# Binding a helical patch on a Trametes EthD domain protein

This site asks a binder to cover exposed proline, leucine and isoleucine side chains while accommodating the acidic and basic residues around them. Burying the nonpolar surface is generally favorable, but stripping water from a charged group without giving it a partner is costly. The target is an EthD domain-containing protein from Trametes, possibly a single domain of it, and the binder is a helical miniprotein of 91 residues.

Target sequence: MTSTVSPTSVARYRVSLLVTPKPGLSLEEFHRYWAEHHVPLFRSLPIVKKNLLKYEQFHVDDAATQTTLAAFTGNAPMPYGGVAIFEAETLEKILEIFKDEDYLRIAVPDEEKFVDRSGFQLLAGHYSTTFNIE

Starting binder sequence: GLRMELIELKEKTFKLIFKLIDEQWDKFRKTDDEELEDKYESNVKPFLSLYAEASALDDEPDVSDEELKENIEKAKKVLEKVKKFAELIKN

Predicted structure:
Amino acid sequence: MTSTVSPTSVARYRVSLLVTPKPGLSLEEFHRYWAEHHVPLFRSLPIVKKNLLKYEQFHVDDAATQTTLAAFTGNAPMPYGGVAIFEAETLEKILEIFKDEDYLRIAVPDEEKFVDRSGFQLLAGHYSTTFNIE
Amino acid sequence: GLRMELIELKEKTFKLIFKLIDEQWDKFRKTDDEELEDKYESNVKPFLSLYAEASALDDEPDVSDEELKENIEKAKKVLEKVKKFAELIKN
């Protein structure tokens, strides 16, 4: 029995959405709502099932961020509570999600419960893994 | 209190909704058939609308007891609708 592993690396498009907690929420409340209430809603959307290859969340650990900055540069931390990471074959497939009727009608009002949407910042680009030790 | 009762009822409803949606995801995830993708969408959209209906019920600390009582009754109705739709899609 033989297994053929093709060295295929199709560049996937990636959008990293930097997420600011709603004023008045603790980071603990922000992380809990995002992970336990919003994620099940977002990942259930038909457009998300159709278009995304991967969806990941980076949850900022404020204490670890402060410790690392103190040991590294001493710079002030950014005001974000997390990063929503979208991967798809194309940028257009990611943009379709943000224009989708279900996203706008259902997910956006849910975001208003734990996110300051005026604080969104975004990076769009390509993802490249140079090595990976498993 | 009434506020905690509403919060717990909404959470029960949300957990049931997403459990049912996860079952639809599992049922259709092993297929490449576009028609079965459409079935996922048609079975899930009513649950998403019911989620939105329950999620809109105000449970903030400053909500009056009268409004909390009304919202508890509305949440119970959403939960019953979730159960009814779940039965309809079993067939």

All structures and effects described here are computational predictions, and none has been confirmed by experiment.

At the start, helix 1 of the binder lays Phe18 against the target's Pro40 and Leu41, Ile21 against Ser44, and Trp25 against Lys49. Helix 2 places Leu48 on the target's Leu45 and Ile106, and Tyr51 on Leu41 and Ile106. Each trial alters the running best and is compared with it.

## The middle of helix 2

Trial 1 changes binder lysine 45 to serine, and the modelled interface holds level. Lysine forms a salt bridge with the target's Asp102, whereas the short serine makes no lasting contact. Binder Ser49 also loses its hydrogen bond to the target's Arg105, while binder Tyr40 gains packing on the target's Pro46. The bridge appears dispensable here, perhaps because water competes for both charges. Lysine stays.

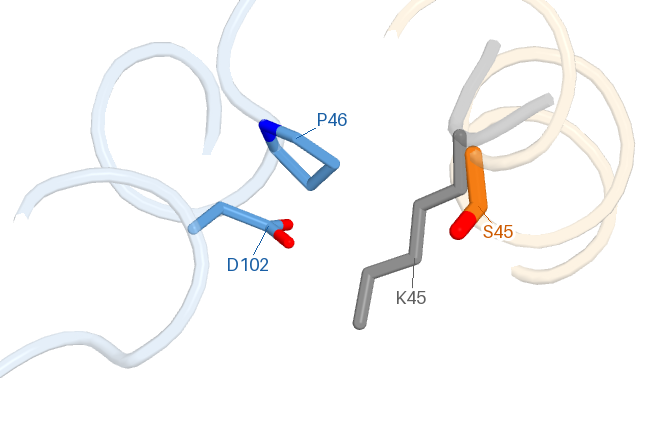
Binder lysine 45 to serine near the target's Pro46 and Asp102, with the old side chain in gray, the new one in orange and target residues in blue. In every panel, a dashed line is a polar contact in that particular model; some don't hold up in repeat predictions, and the text doesn't count them.

Trial 2 changes binder proline 46 to valine. The modelled interface improves, and this becomes the running best. Neither residue holds a contact with the target, but proline lacks a backbone NH, so replacing it may let helix 2 settle differently. Binder Trp25 now packs on the target's Pro46 and hydrogen-bonds to the Ser44 backbone, and binder Glu41 pairs with the target's Lys50. Binder Tyr40 gives up its own bond to that backbone and its packing on Lys49.

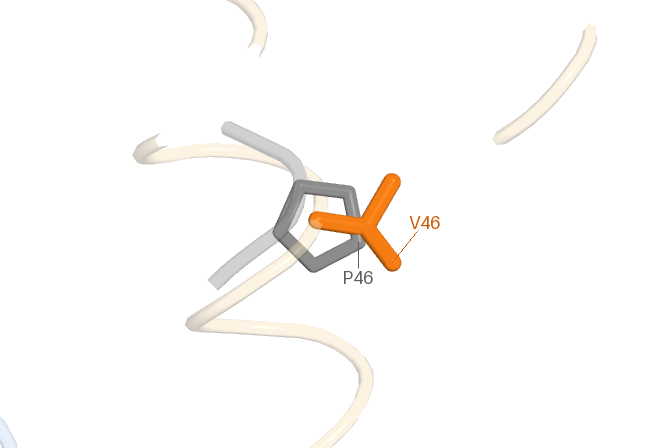
Binder proline 46 to valine, with no target residue near enough to draw.

## The nonpolar patch and its Ser44 edge

Trial 3 combines binder isoleucine 21 to asparagine, tryptophan 25 to glutamate and leucine 48 to phenylalanine. The result is expected to be a much weaker binder and is dropped. The original side chains cover the target from Ser44 through Pro46, along with Lys49 and Ile106, but the variant cannot be placed reliably on the target. Lost nonpolar surface and crowding by phenylalanine are both plausible causes, which this trial cannot separate.

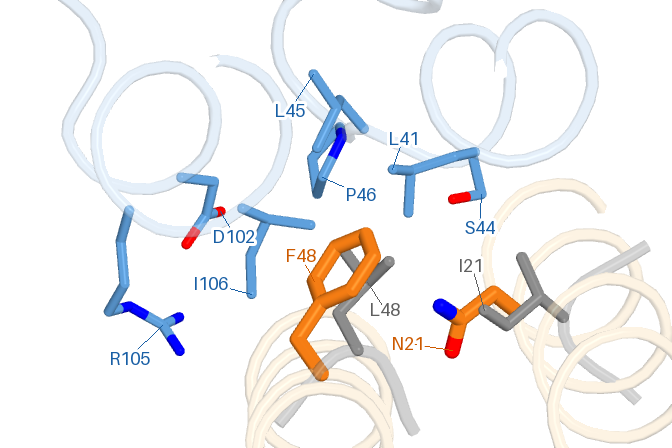
Binder leucine 48 to phenylalanine and isoleucine 21 to asparagine, with target residues including Ser44, Leu45 and Ile106.

With binder tryptophan 25 to leucine in trial 4, the modelled interface deteriorates. Leucine still touches the target's Ser44 and Lys49, but it misses Pro46 and has no side-chain donor for the Ser44 backbone. Binder Lys45 also leaves the target's Pro46, and binder Tyr51 loses its hydrogen bond to Asp110. Nonpolar character alone seems insufficient, so tryptophan remains.

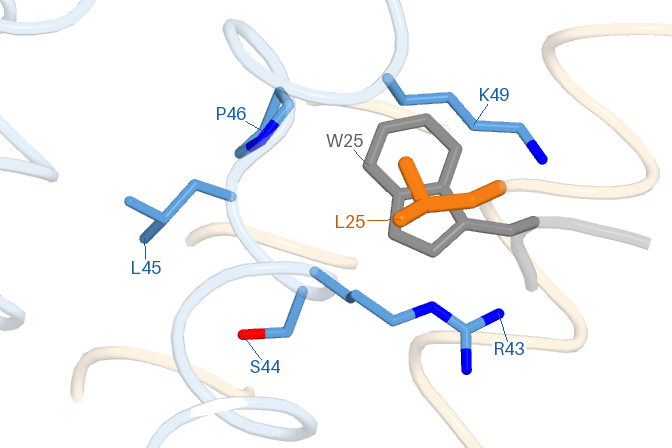
Binder tryptophan 25 to leucine beside the target's Ser44, Pro46 and Lys49.

Trial 5 takes binder tryptophan 25 to glutamine, and the modelled interface deteriorates sharply. Glutamine preserves the hydrogen bond to the target's Ser44 backbone and the contact with Lys49, yet no longer packs on Ser44 or Pro46. It falls further than leucine does, suggesting that the ring's surface matters more than its hydrogen bond. The change is discarded.

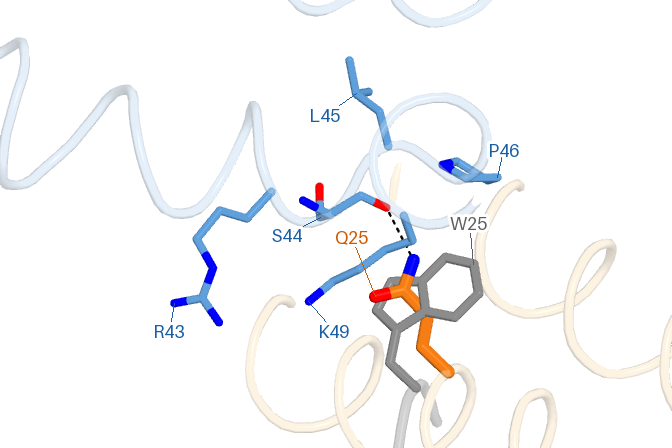
Binder tryptophan 25 to glutamine beside the target's Ser44, Pro46 and Lys49.

Trial 6 changes binder phenylalanine 14 to asparagine, valine 44 to glutamine and tyrosine 51 to phenylalanine. A much weaker binder is predicted, and the set is rejected. In the running best, Phe14 rests on the target's His37, Val44 rests on its Pro46, and Tyr51 hydrogen-bonds to its Asp110. The changes make nonpolar positions polar and remove the tyrosine hydroxyl. With no trustworthy bound arrangement to inspect, the blame cannot be divided.

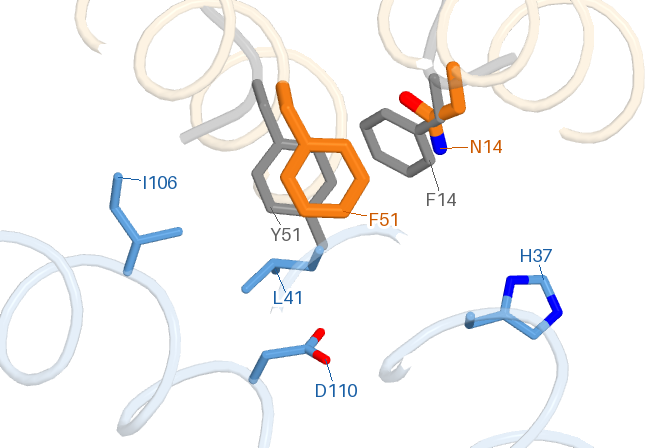
Binder tyrosine 51 to phenylalanine and phenylalanine 14 to asparagine, with the target's His37, Leu41, Ile106 and Asp110.

## The lysine rim and the binder's outer positions

In trial 7, binder glutamate 41 to lysine leaves the modelled interface about as good as before. The salt bridge to the target's Lys50 disappears while packing on Pro46 persists, and binder Leu48 slips off Ile106. Tolerance of a reversed charge suggests that this bridge contributes little. Glutamate is retained.

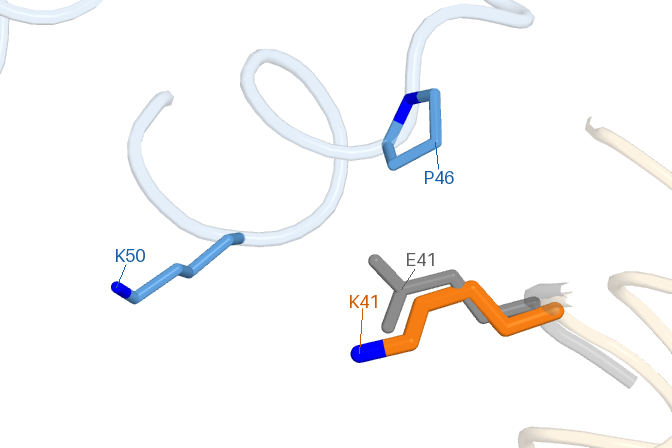
Binder glutamate 41 to lysine near the target's Pro46 and Lys50.

Trial 8, binder asparagine 91 to glutamine, makes no appreciable difference to predicted binding. Neither amide engages the target from this position at the end of the chain, and the running best stands.

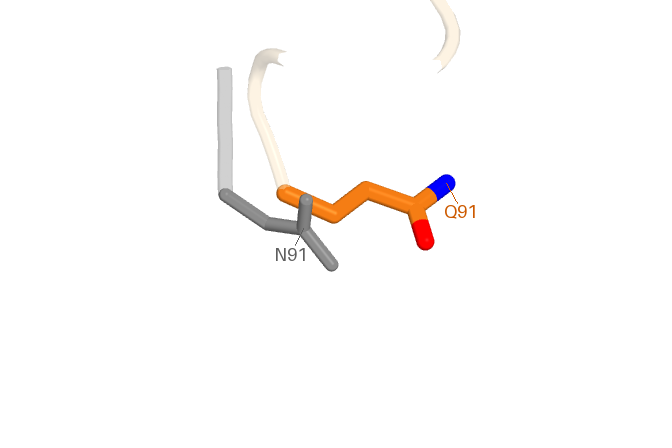
Binder asparagine 91 to glutamine, with no target residue in range.

Trial 9 changes binder lysine 77 to glutamate, and the modelled interface is essentially unchanged in quality. This helix 3 position has no steady partner on the target with either charge. Binder Leu48 again loses contact with the target's Ile106, at no evident cost. The change is not kept.

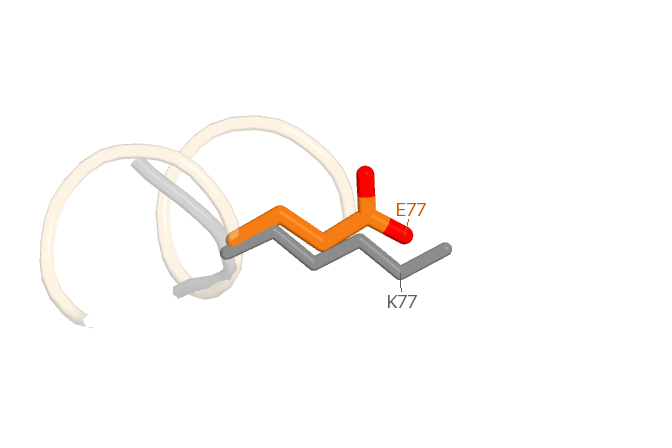
Binder lysine 77 to glutamate, with no target residue nearby to show.

Binder glutamate 41 to tyrosine, in trial 10, is expected to bind about equally well and is not adopted. The ring packs on the target's Pro46, as glutamate does, but forfeits the Lys50 bridge. Binder Leu48 gains contact with that proline as binder Lys45 loses it, and binder Tyr51 releases the target's Asp110. These same losses accompany trial 4, which points to the missing tryptophan as the likelier cause of the decline there.

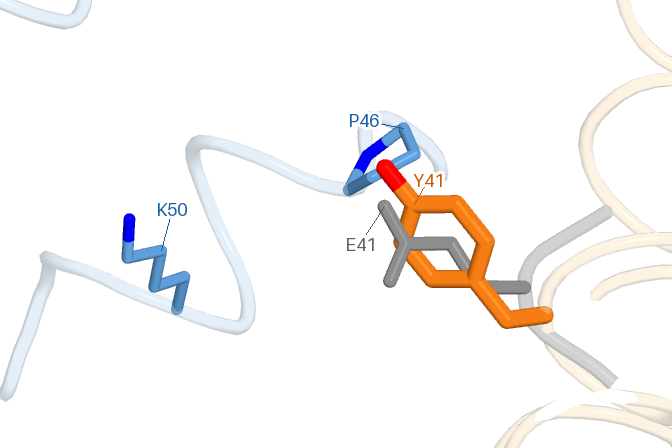
Binder glutamate 41 to tyrosine near the target's Pro46 and Lys50.

Trial 11 changes binder tryptophan 25 to glutamate, this time alone. The modelled interface deteriorates severely, so tryptophan stays. Glutamate packs against the target's Lys49 and forms a salt bridge with it, but abandons Ser44 and Pro46. Binder Leu48 picks up the target's Ser44, and binder Glu41 loses Lys50. An ion pair apparently cannot replace the ring, and this change could by itself account for trial 3.

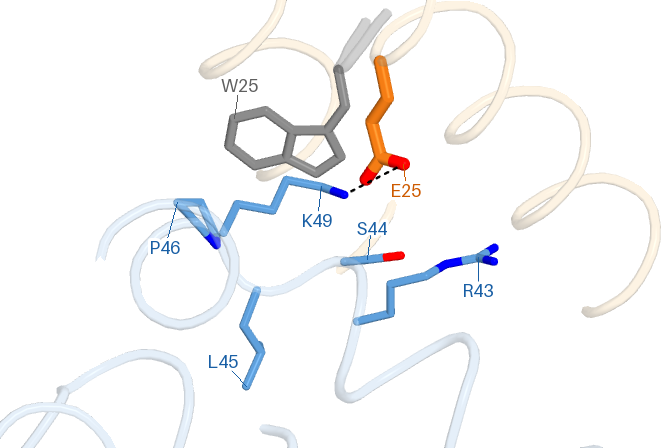
Binder tryptophan 25 to glutamate beside the target's Ser44, Pro46 and Lys49.

Trial 12 changes binder glutamate 37 to glutamine, with predicted binding staying level. Neither side chain makes a stable contact from this part of helix 2, so removing the charge probably matters little to the target. The running best is unchanged.

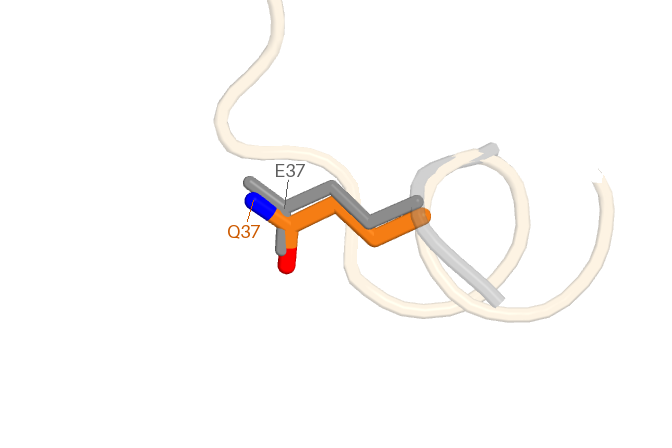
Binder glutamate 37 to glutamine, with no target residue close enough to appear.

## The Asp102 and Arg105 flank

Trial 13 brings together binder phenylalanine 28 to asparagine, lysine 45 to arginine and serine 49 to aspartate. This design is expected to be a stronger binder, and all three changes carry forward. Ser49 only grazes the target's Arg105, whereas Asp49 forms a salt bridge with it. Arg45 keeps lysine's contacts with the target's Pro46 and Asp102, position 28 stays out of contact, and binder Glu41 loses its Lys50 bridge. The new charge pairing is an attractive explanation, but no variant isolates it.

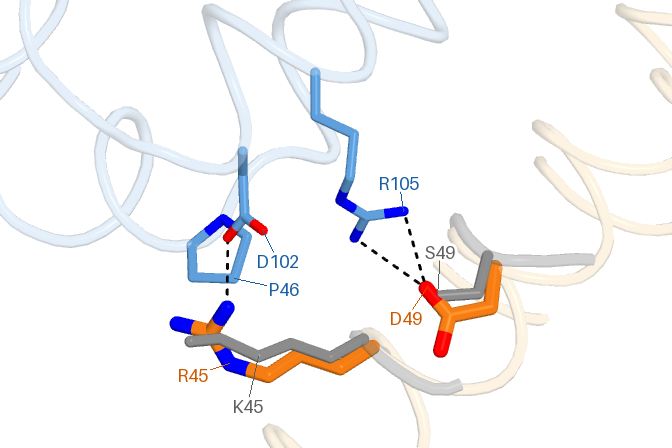
Binder lysine 45 to arginine and serine 49 to aspartate, with the target's Pro46, Asp102 and Arg105.

## The surface from His37 to Pro46

In trial 14, binder isoleucine 21 to leucine improves the modelled interface and enters the running best. Both isomers pack on the target's Ser44. Nearby, binder Phe18 gains packing on the target's His37 while binder Tyr51 loses it. The contacts do not clearly explain the gain, though leucine branches farther from the backbone and generally suits a helix better.

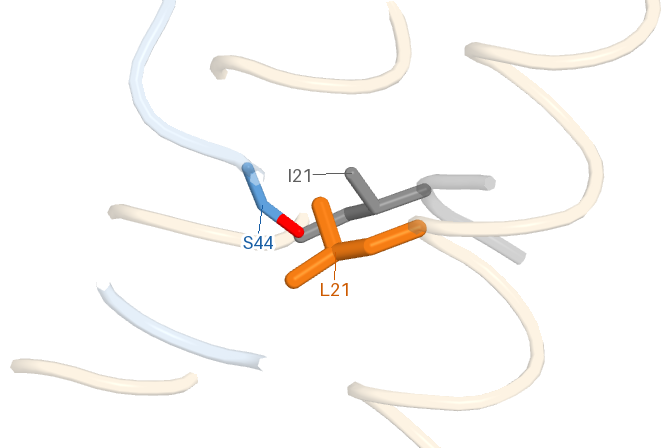
Binder isoleucine 21 to leucine against the target's Ser44.

Trial 15 changes binder glutamate 41 to tryptophan, giving what is expected to be a weaker binder. The new ring touches the target's Pro46, as glutamate does, while binder Arg45 loses that contact. Since lysine and tyrosine are tolerated here in an earlier design, the greater bulk may be responsible, but the contacts do not settle it. Glutamate stays.

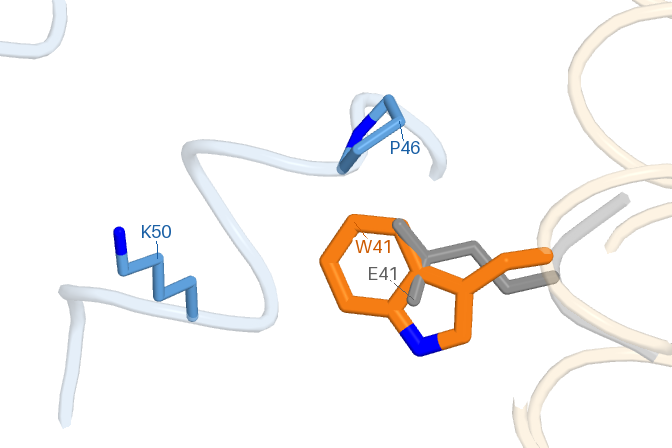
Binder glutamate 41 to tryptophan near the target's Pro46 and Lys50.

Trial 16 changes binder phenylalanine 47 to leucine, alanine 56 to lysine and leucine 79 to phenylalanine, and the modelled interface neither gains nor loses appreciably. These positions in helices 2 and 3 make no sustained target contact before or after. None of the changes is kept.

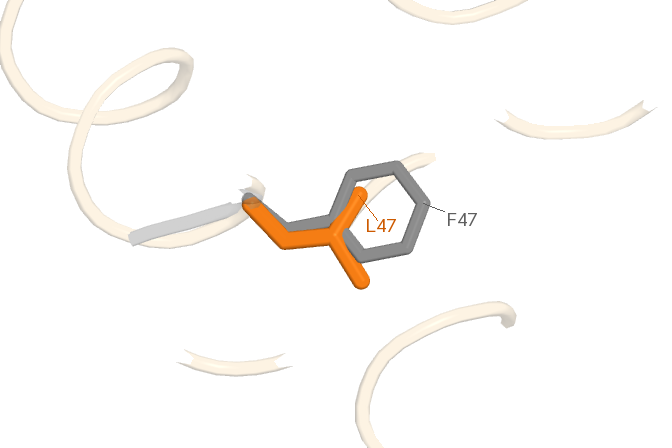
Binder phenylalanine 47 to leucine, with no target residue within drawing distance.

When trial 17 takes binder tryptophan 25 to tyrosine, the modelled interface deteriorates. Tyrosine keeps the hydrogen bond to the target's Ser44 backbone and packs on Ser44 and Lys49. It misses the target's Pro46, however, and binder Arg45 loses that proline too. Every replacement at position 25 with a readable interface lacks this contact, suggesting that the broader indole is needed to span the site. Tryptophan is retained.

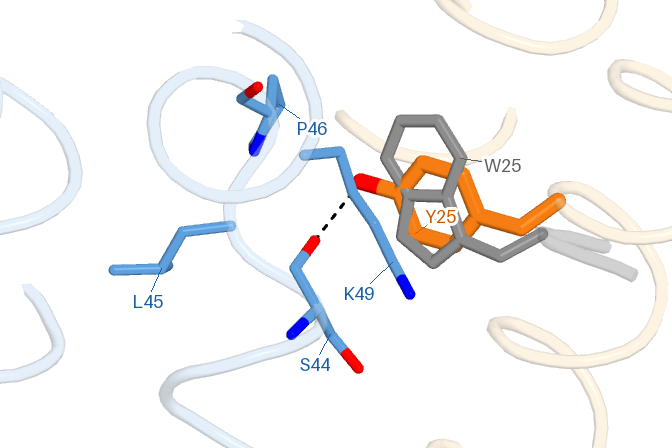
Binder tryptophan 25 to tyrosine beside the target's Ser44, Pro46 and Lys49.

Trial 18 combines binder leucine 21 to tyrosine, aspartate 22 to glutamate and tyrosine 51 to tryptophan. The outcome is a far weaker predicted binder, which is set aside. Beforehand, Leu21 packs on the target's Ser44 and Asp22 pairs with Arg43, while Tyr51 covers Leu41 and Ile106 and hydrogen-bonds to His37 and Asp110. No dependable complex emerges afterward. Larger side chains may overcrowd the interface, although no single change can be blamed.

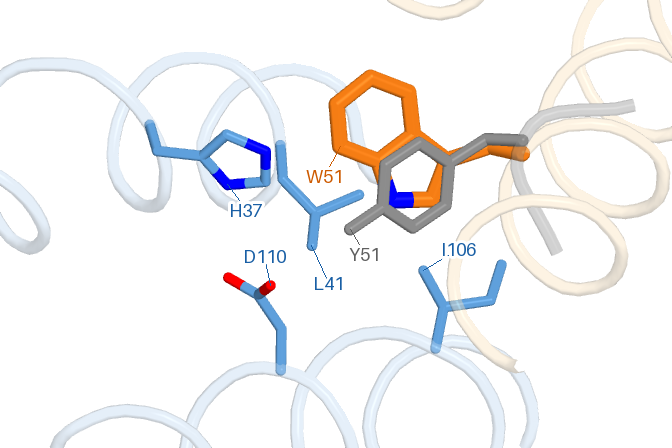
Binder tyrosine 51 to tryptophan among the target's His37, Leu41, Ile106 and Asp110.

## What this target wants

The best design overall comes from trial 14 and differs from the start at Leu21, Asn28, Arg45, Val46 and Asp49. Its interface is confidently predicted, and it is expected to be a much stronger binder than the starting design.

Final binder sequence: GLRMELIELKEKTFKLIFKLLDEQWDKNRKTDDEELEDKYESNVRVFLDLYAEASALDDEPDVSDEELKENIEKAKKVLEKVKKFAELIKN

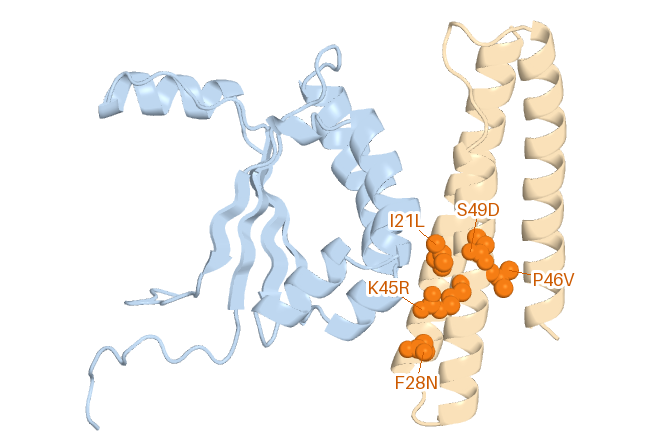
The final complex, with the target in pale blue, the binder in pale orange and the side chains that differ from the start as orange spheres.

The predictions most clearly favor tryptophan at binder position 25, where it spans the target's Ser44, Pro46 and Lys49 and bonds to the Ser44 backbone. They prefer leucine to isoleucine at binder position 21, and valine to proline at 46. Binder Phe14, Phe18, Leu48 and Tyr51 cover the rest of the patch, from the target's His37 to Ile106, with Tyr51 also bonding to His37 and Asp110. These are sensible to preserve, although none is tested alone.

Around the patch, the favored design pairs binder Asp22, Arg45 and Asp49 with the target's Arg43, Asp102 and Arg105, respectively, though no single bridge is shown to be essential. The predictions argue against smaller or more polar replacements for binder Trp25, against tryptophan at binder position 41, and against making several central side chains polar or bulkier at once.